Side-chain replacements in a nanobody against a GIY-YIG nuclease family protein

A phenylalanine stood out from a helix in the middle of the site, a large aromatic ring among mostly polar neighbors. It belonged to the target, a GIY-YIG nuclease family protein from Paenibacillaceae, and the binder was a nanobody that met it with both CDR loops and framework. Every structure and binding outcome here was a prediction drawn from a modeled interface, not a measurement.

Target sequence: MSILRGALQAYAQSFRPMGVYQIRNVKNGKILVLGSMDLTGARNRLSFMQQSNLNSIHELQSDWKIYGGDSFVFEELDLIKPREETMNDSSELNEYQQEVDALLELWIEKLEPFGDKGYNKPKRK

Starting nanobody: DVQLVESGGGLVQPGGSLRLSCAASGFTVSDVYMGWFRQAPGKEREFIGSISGPLAIPFYAVSEKGRFTISRDNSKNTLYLQMNSLRPEDTAVYYCAALVPVGGKQTLYWGQGTLVTVSS

Modelled complex:
């Protein structure tokens, strides 16, 4: 693989943040807190569901029927930017996934998005 | 002009396999959020799964776990749906869709659909 191609791929990937976001129902204030290796993609996923009116997020299904897809908004909570090395290394991707998962746990502990406050499921005892 | 053209549909026996293609033009498939949908006769359109970003991260509807695989070939600018262990209830028109930025706004574009019939 040419050095130019690798550098272009690394630059493109360094501008796609990873991290934690929430989807908030503006009608009742409930939130779903999620992690993503591609926050740009996660934002576009919500738009995709809204424009198709086909919800693919199980936790939102009941309230999607009640309030409609346009009652849900995407809000970024926290960021992990990719380091400047390539994202094609599978061990590097696993490391980032672990970082996203750990950050998500912290935000879930902080926000407690369960029951009347949100759509997340508590960890099974 | 944004265009999506599905192909690969046809008649297949239960238990068989089929690969659908969605040839894209007017945008680069690795730059956008894309997905597969289907609509059975007399039913509402159903989401199958999607793929996003340079890492090609797939997501599948819970009902489609294990039998269907979404992939893409960036050199052919084409999205694929590999369907295995097909059942009569998989009979539907299958659509691809893409969320493409046009004029600074993300707009959903649909293909024309390709018919898959699963029957003995």
């Amino acid at each position: 693989m040419s050095i130019l191609r690798g550098a272009l791929q690394a630059y493109a990937q360094s501008f796609r943040p990873m991290g934690v976001y929430q989807i908030r129902n503006v009608k009742n204030g409930k939130i779903l807190v999620l992690g993503s290796m591609d926050l740009t993609g996660a934002r576009n996923r919500l738009s995709f569901m809204q424009q198709s009116n086909l919800n693919s997020i199980h936790e939102l299904q009941s309230d999607w029927k009640i309030y409609g897809g346009d009652s849900f908004v995407f809000e970024e909570l926290d960021l992990i930017k990719p380091r400047e090395e390539t994202m094609n290394d599978s061990s590097e991707l696993n490391e980032y996934q672990q970082e996203v998962d750990a950050l998500l746990e912290l935000w879930i502990e902080k926000l407690e998005p369960f029951g009347d406050k949100g759509y997340n499921k508590p960890k099974r005892k | 002009d944004v265009q999506l053209v599905e192909s690969g549909g046809g008649l297949v026996q239960p238990g068989g396999s089929l690969r659908l293609s969605c040839a894209a033009s007017g945008f680069t498939v690795s730059d956008v959020y894309m997905g597969w949908f289907r609509q059975a006769p007399g039913k509402e359109r159903e989401f199958i799964g999607s793929i996003s970003g340079p890492l090609a991260i797939p997501f599948y509807a819970v009902s489609e776990k294990g039998r269907f695989t979404i992939s893409r070939d960036n050199s052919k600018n084409t999205l694929y749906l590999q369907m295995n262990s097909l059942r009569p209830e998989d009979t539907a028109v299958y659509y691809c869709a893409a969320l493409v930025p046009v004029g600074g706004k993300q707009t959903l574009y649909w293909g024309q659909g390709t018919l898959v019939t699963v029957s003995s």

Residues were numbered sequentially along each chain, without an antibody scheme. That phenylalanine was the target's F48, and the binder surrounded it with Y33, F37, A97, L99 and L108. The target's N44, R45, S47, Q51 and S52 filled out the helical face, while its loops supplied R16, D38, L54 and S56. Each variant was built from and compared with the reference, the best design up to that point, beginning with the starting nanobody.

Variant 1. F59Y, in CDR2, was predicted to strengthen binding. The phenylalanine had rested against the target's R45 and S56, whereas the tyrosine kept only R45, so the contacts alone did not explain the gain. A ring tipped with a hydroxyl may have suited the polar surroundings of an arginine better, although no new hydrogen bond appeared. Y59 was carried forward into the new reference.

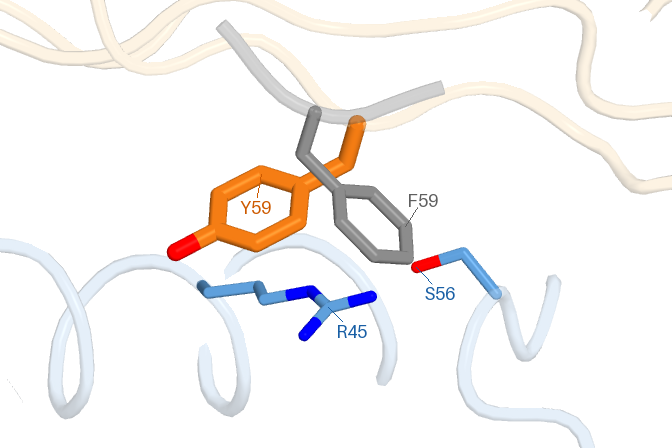
F59Y beside the target's R45 and S56, with the old side chain in gray, the new one in orange and target residues in blue. In every panel, a dashed line is a polar contact in that particular model; the discussion ignores those that don't recur across predictions.

Variant 2. With I57T, also in CDR2, computed binding went down. The isoleucine had only grazed the target's D38, and the smaller threonine held no lasting contact with the target at all. A threonine hydroxyl can donate a hydrogen bond to an aspartate, but that takes the proper distance and angle, which the loop in this variant apparently did not provide. The reference kept I57.

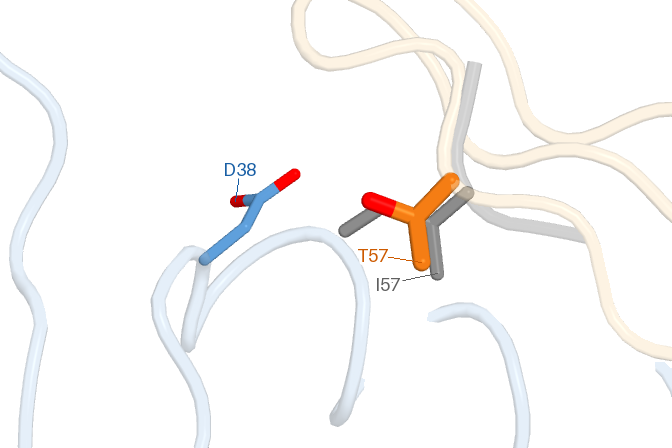
I57T shown with the target's D38.

Variant 3. The CDR1 replacement Y33F was computed to be strongly unfavorable. The tyrosine had lain against the target's N44, R45 and F48, at the center of the site, and without its hydroxyl the nanobody could not be placed reliably on the target. That hydroxyl had no identified hydrogen bond to the target, so its role was uncertain. It may have suited the nearby asparagine and arginine, or helped to organize the binder's own loops. Y33 stayed.

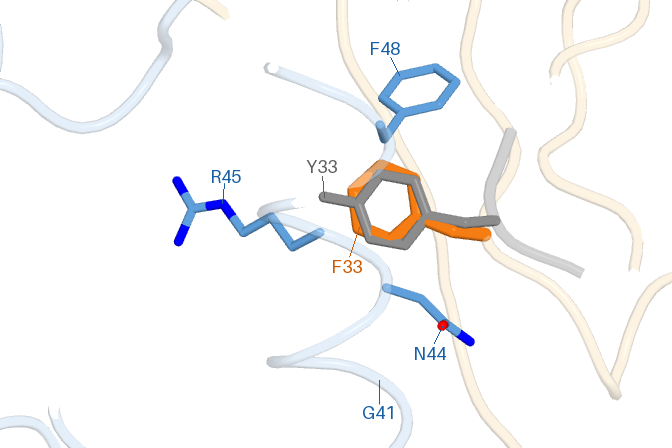
Y33F among the target's G41, N44, R45 and F48.

Variant 4. A97F, at the base of CDR3, left computed binding essentially unchanged. Both side chains touched the target's F48, but the larger one reshuffled the framework contacts around it. The binder's F47 gained contact with the target's F48, and the binder's R45 formed a hydrogen bond to the backbone of the target's S52. In exchange, the binder's F37 lost both of those target residues, and its W110 lost the target's S52. Gains and losses seemed to cancel, and the reference retained alanine.

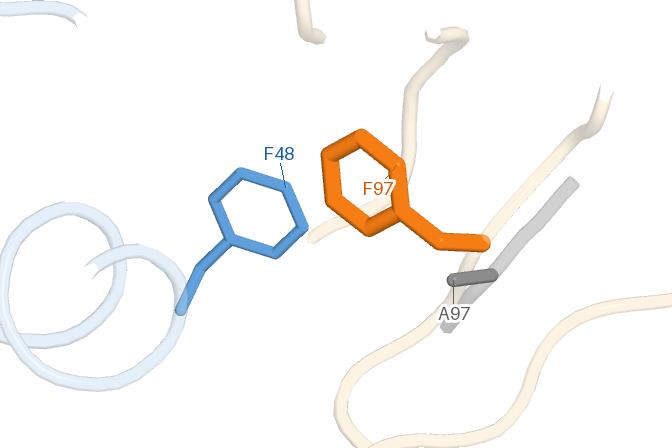
A97F next to the target's F48.

Variant 5. L108I, in CDR3, was computed to be neutral. Like the leucine, the isoleucine sat against the target's F48, Q51 and S52 and preserved a backbone hydrogen bond with Q51. The binder's L99 lost touch with the target's F48, at no evident net cost. Position 108 therefore appeared to accept different branching in an aliphatic side chain of the same size. L108 remained in the reference.

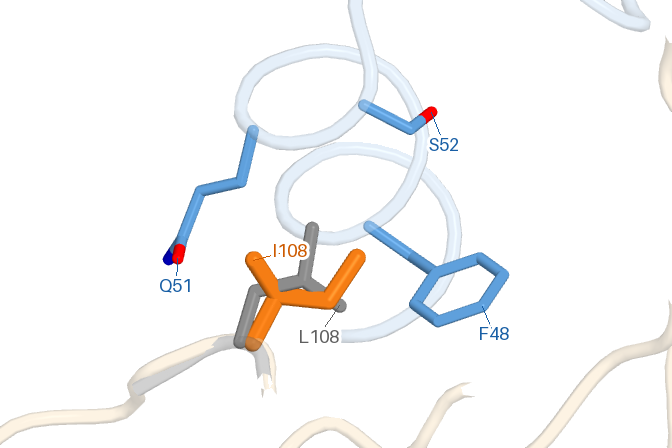
L108I alongside the target's F48, Q51 and S52.

Variant 6. S50Y, at the start of CDR2, was predicted to weaken binding greatly. The serine had made only glancing contact with the target's F48, and the tyrosine variant gave no trustworthy model of the complex. A light contact need not mean that there is room to fill. The serine probably occupied a tight space between the two proteins, where an aromatic ring could not fit. The replacement was dropped.

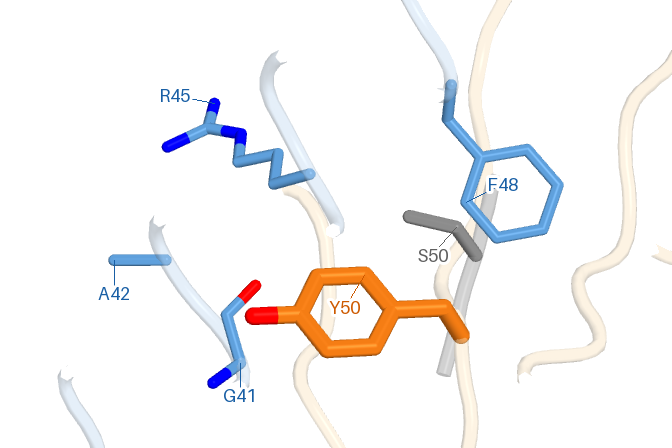
S50Y with the target's G41, A42, R45 and F48.

Variant 7. After G35F, in CDR1, computed binding fell steeply. The glycine had just brushed the target's F48, and with phenylalanine there, no dependable bound arrangement emerged. Because glycine has no side chain, it can form the floor of a hollow that receives a partner's ring. The added phenylalanine plausibly competed for the space that the target's F48 needed, and the reference kept G35.

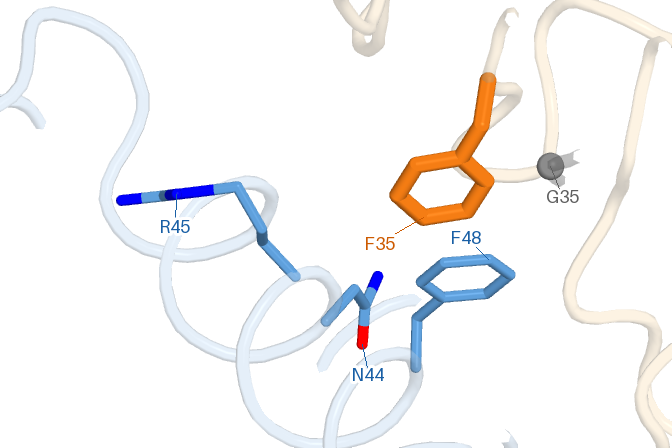
G35F near the target's N44, R45 and F48.

Variant 8. Y59W was computed to be unfavorable. The tryptophan leaned on the target's R45 just as the tyrosine had, so no change of partner accounted for the decline. Of the three aromatic residues seen at this position, tyrosine was predicted to be best, perhaps because it combined a compact ring with a polar tip. Y59 was retained.

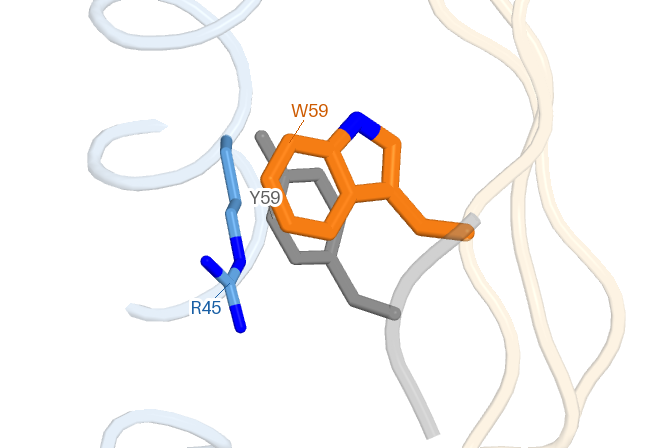
Y59W beside the target's R45.

Variant 9. With P58T, in CDR2, computed binding went up. Neither proline nor threonine made sustained contact with the target, but the binder's nearby L55 now settled against the target's D38. The effect thus looked indirect. Proline restricts the backbone and lacks an amide hydrogen, so exchanging it may have let the loop adopt a shape that fitted the target more closely. This variant, carrying F59Y+P58T, became the reference.

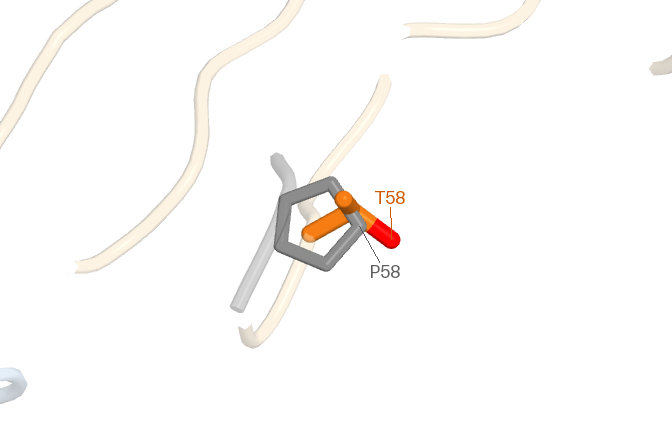
P58T on the binder, with no target residue near enough to be drawn.

Variant 10. L55E, in the same loop, was predicted to weaken binding severely. The leucine had touched the target's R16 and D38, and the glutamate still touched both. The partners were the same, but a negative charge now sat beside an aspartate. Repulsion, together with the cost of stripping water from a carboxylate, probably outweighed any attraction to the arginine. The reference held on to L55.

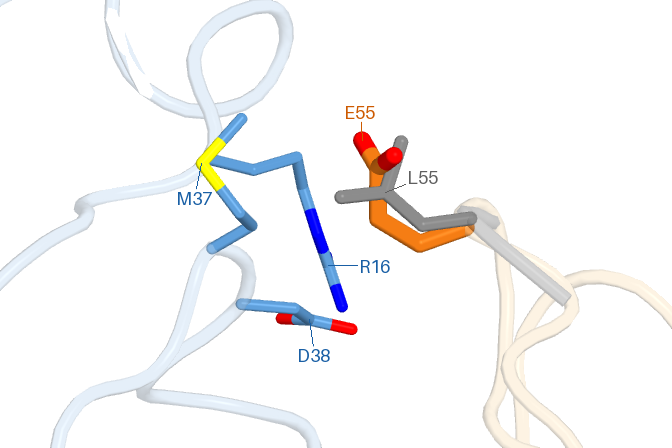
L55E with the target's R16, M37 and D38.

Variant 11. L108W sent computed binding sharply down. The leucine had fitted against the target's F48, Q51 and S52, with a backbone hydrogen bond to Q51, whereas the tryptophan variant could not be positioned with any certainty. Since isoleucine had been tolerated here, bulk was the likely problem: an indole may have pushed CDR3 away from the helix. The replacement was not kept.

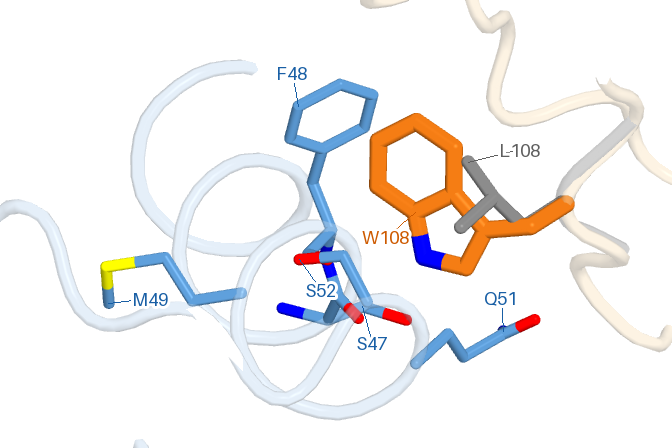
L108W, overlaid on the earlier design's pose, with the target's S47, F48, M49, Q51 and S52.

Variant 12. I57T, this time with T58 next door, was computed to be favorable. Where the isoleucine had merely skimmed the target's D38, the threonine pressed against it and formed a hydrogen bond. The binder's S52 also gained a hydrogen bond to that aspartate, while its Q106 lost one to the target's N44. The same replacement had lowered computed binding in variant 2, and the backgrounds differed only at position 58. Presumably the loop without proline could turn both hydroxyls toward the carboxylate. The reference now carried F59Y+P58T+I57T.

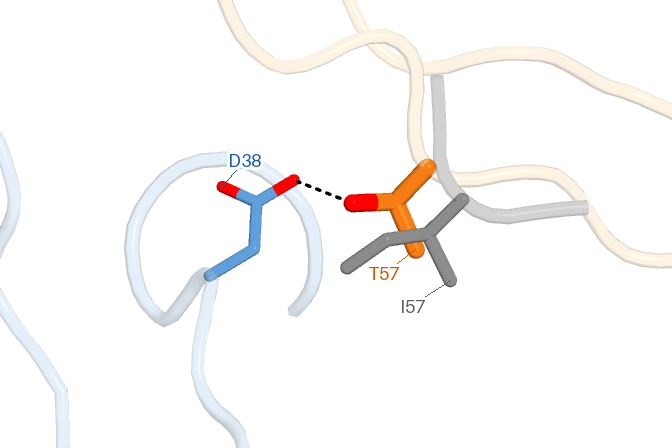
I57T next to the target's D38.

Variant 13. For L55I, computed binding went down. In the current reference the leucine contacted only the target's D38, while the isoleucine reached its R16 as well, and the binder's Q106 regained its hydrogen bond to the target's N44. However, the binder's T57 no longer nestled against the aspartate. Branching closer to the backbone may have disturbed the fit of the loop by more than the added contacts repaid. L55 stayed.

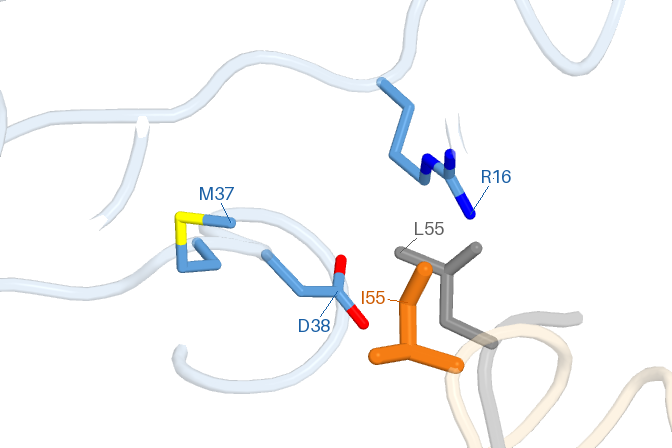
L55I among the target's R16, M37 and D38.

Variant 14. S52R, in the binder's CDR2, was computed to be highly unfavorable. The serine had hydrogen-bonded to the target's D38, and the arginine variant yielded no credible bound model. Arginine often pairs well with aspartate, but it is long, and a gap that serine could span was probably far too small for it. The serine was kept.

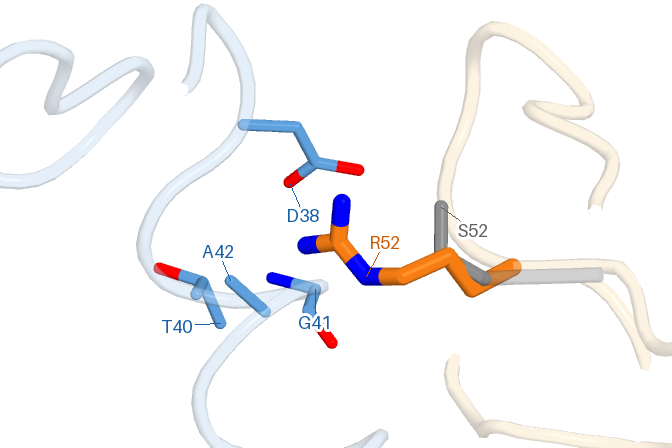
The binder's S52R, overlaid on the earlier design's pose, with the target's D38, T40, G41 and A42.

Variant 15. L55E, now in the presence of T57, was again predicted to weaken binding greatly. The leucine had lain against the target's D38, and this time the glutamate had no persistent contact with the target. A large predicted loss in both backgrounds supported the inference that an acidic side chain was unwelcome near that aspartate. The reference was unchanged.

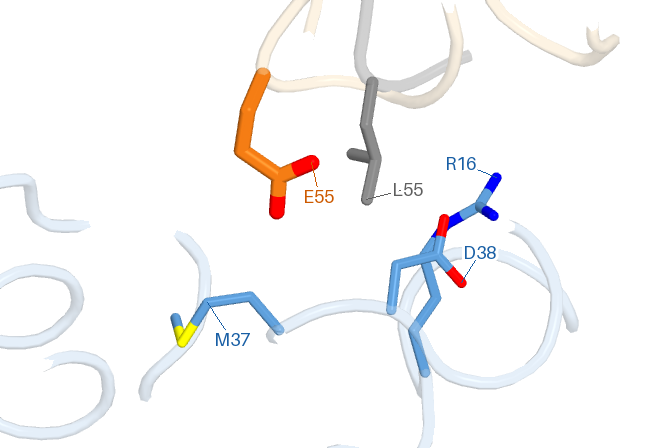
L55E near the target's R16, M37 and D38.

Variant 16. With S52Y in the binder, computed binding dropped a long way. The tyrosine met the target's G41, but the serine's hydrogen bond to the target's D38 was gone, as were the contacts that the binder's L55 and T57 had made there. The binder's P54 picked up the target's R16, and its Q106 bonded to the target's N44, without making up the difference. The ring seemed to have levered CDR2 off the aspartate, and it was not adopted.

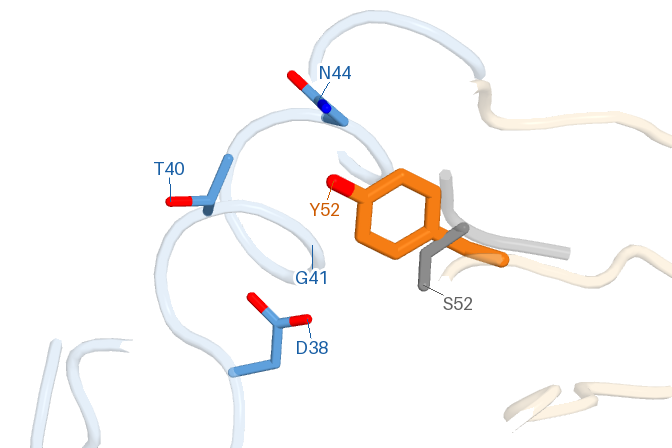
The binder's S52Y with the target's D38, T40, G41 and N44.

The best design overall was variant 12, with F59Y+P58T+I57T, all in CDR2. Its interface was modeled with confidence, and it was predicted to bind far more strongly than the starting nanobody.

Final nanobody: DVQLVESGGGLVQPGGSLRLSCAASGFTVSDVYMGWFRQAPGKEREFIGSISGPLATTYYAVSEKGRFTISRDNSKNTLYLQMNSLRPEDTAVYYCAALVPVGGKQTLYWGQGTLVTVSS

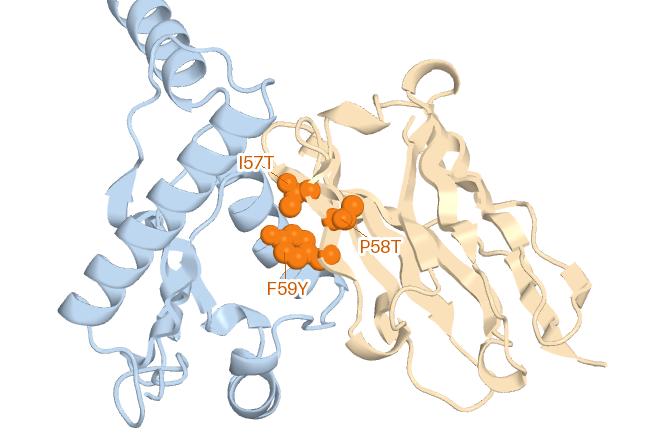
The whole final complex, with the target in pale blue, the binder in pale orange and the side chains changed by F59Y+P58T+I57T as orange spheres.

Around the target's F48, the predictions favored a close-fitting, largely nonpolar cradle built from the binder's Y33, F37, A97, L99 and L108. They preferred tyrosine to phenylalanine at 33, accepted leucine or isoleucine at 108 with its backbone hydrogen bond to the target's Q51, and gave no reward for phenylalanine at 97. Against the target's R45, tyrosine was the favored ring at binder position 59.

At the target's D38, the predictions favored short, neutral hydrogen-bond donors, the binder's S52 and T57, with leucine at 55 alongside. T57 helped only once threonine had replaced proline at 58. The things to avoid in the binder were a negative charge or isoleucine at 55, tryptophan at 59 or 108, and bulky side chains at 35, 50 and 52, where small residues appeared to leave the target the room it needed.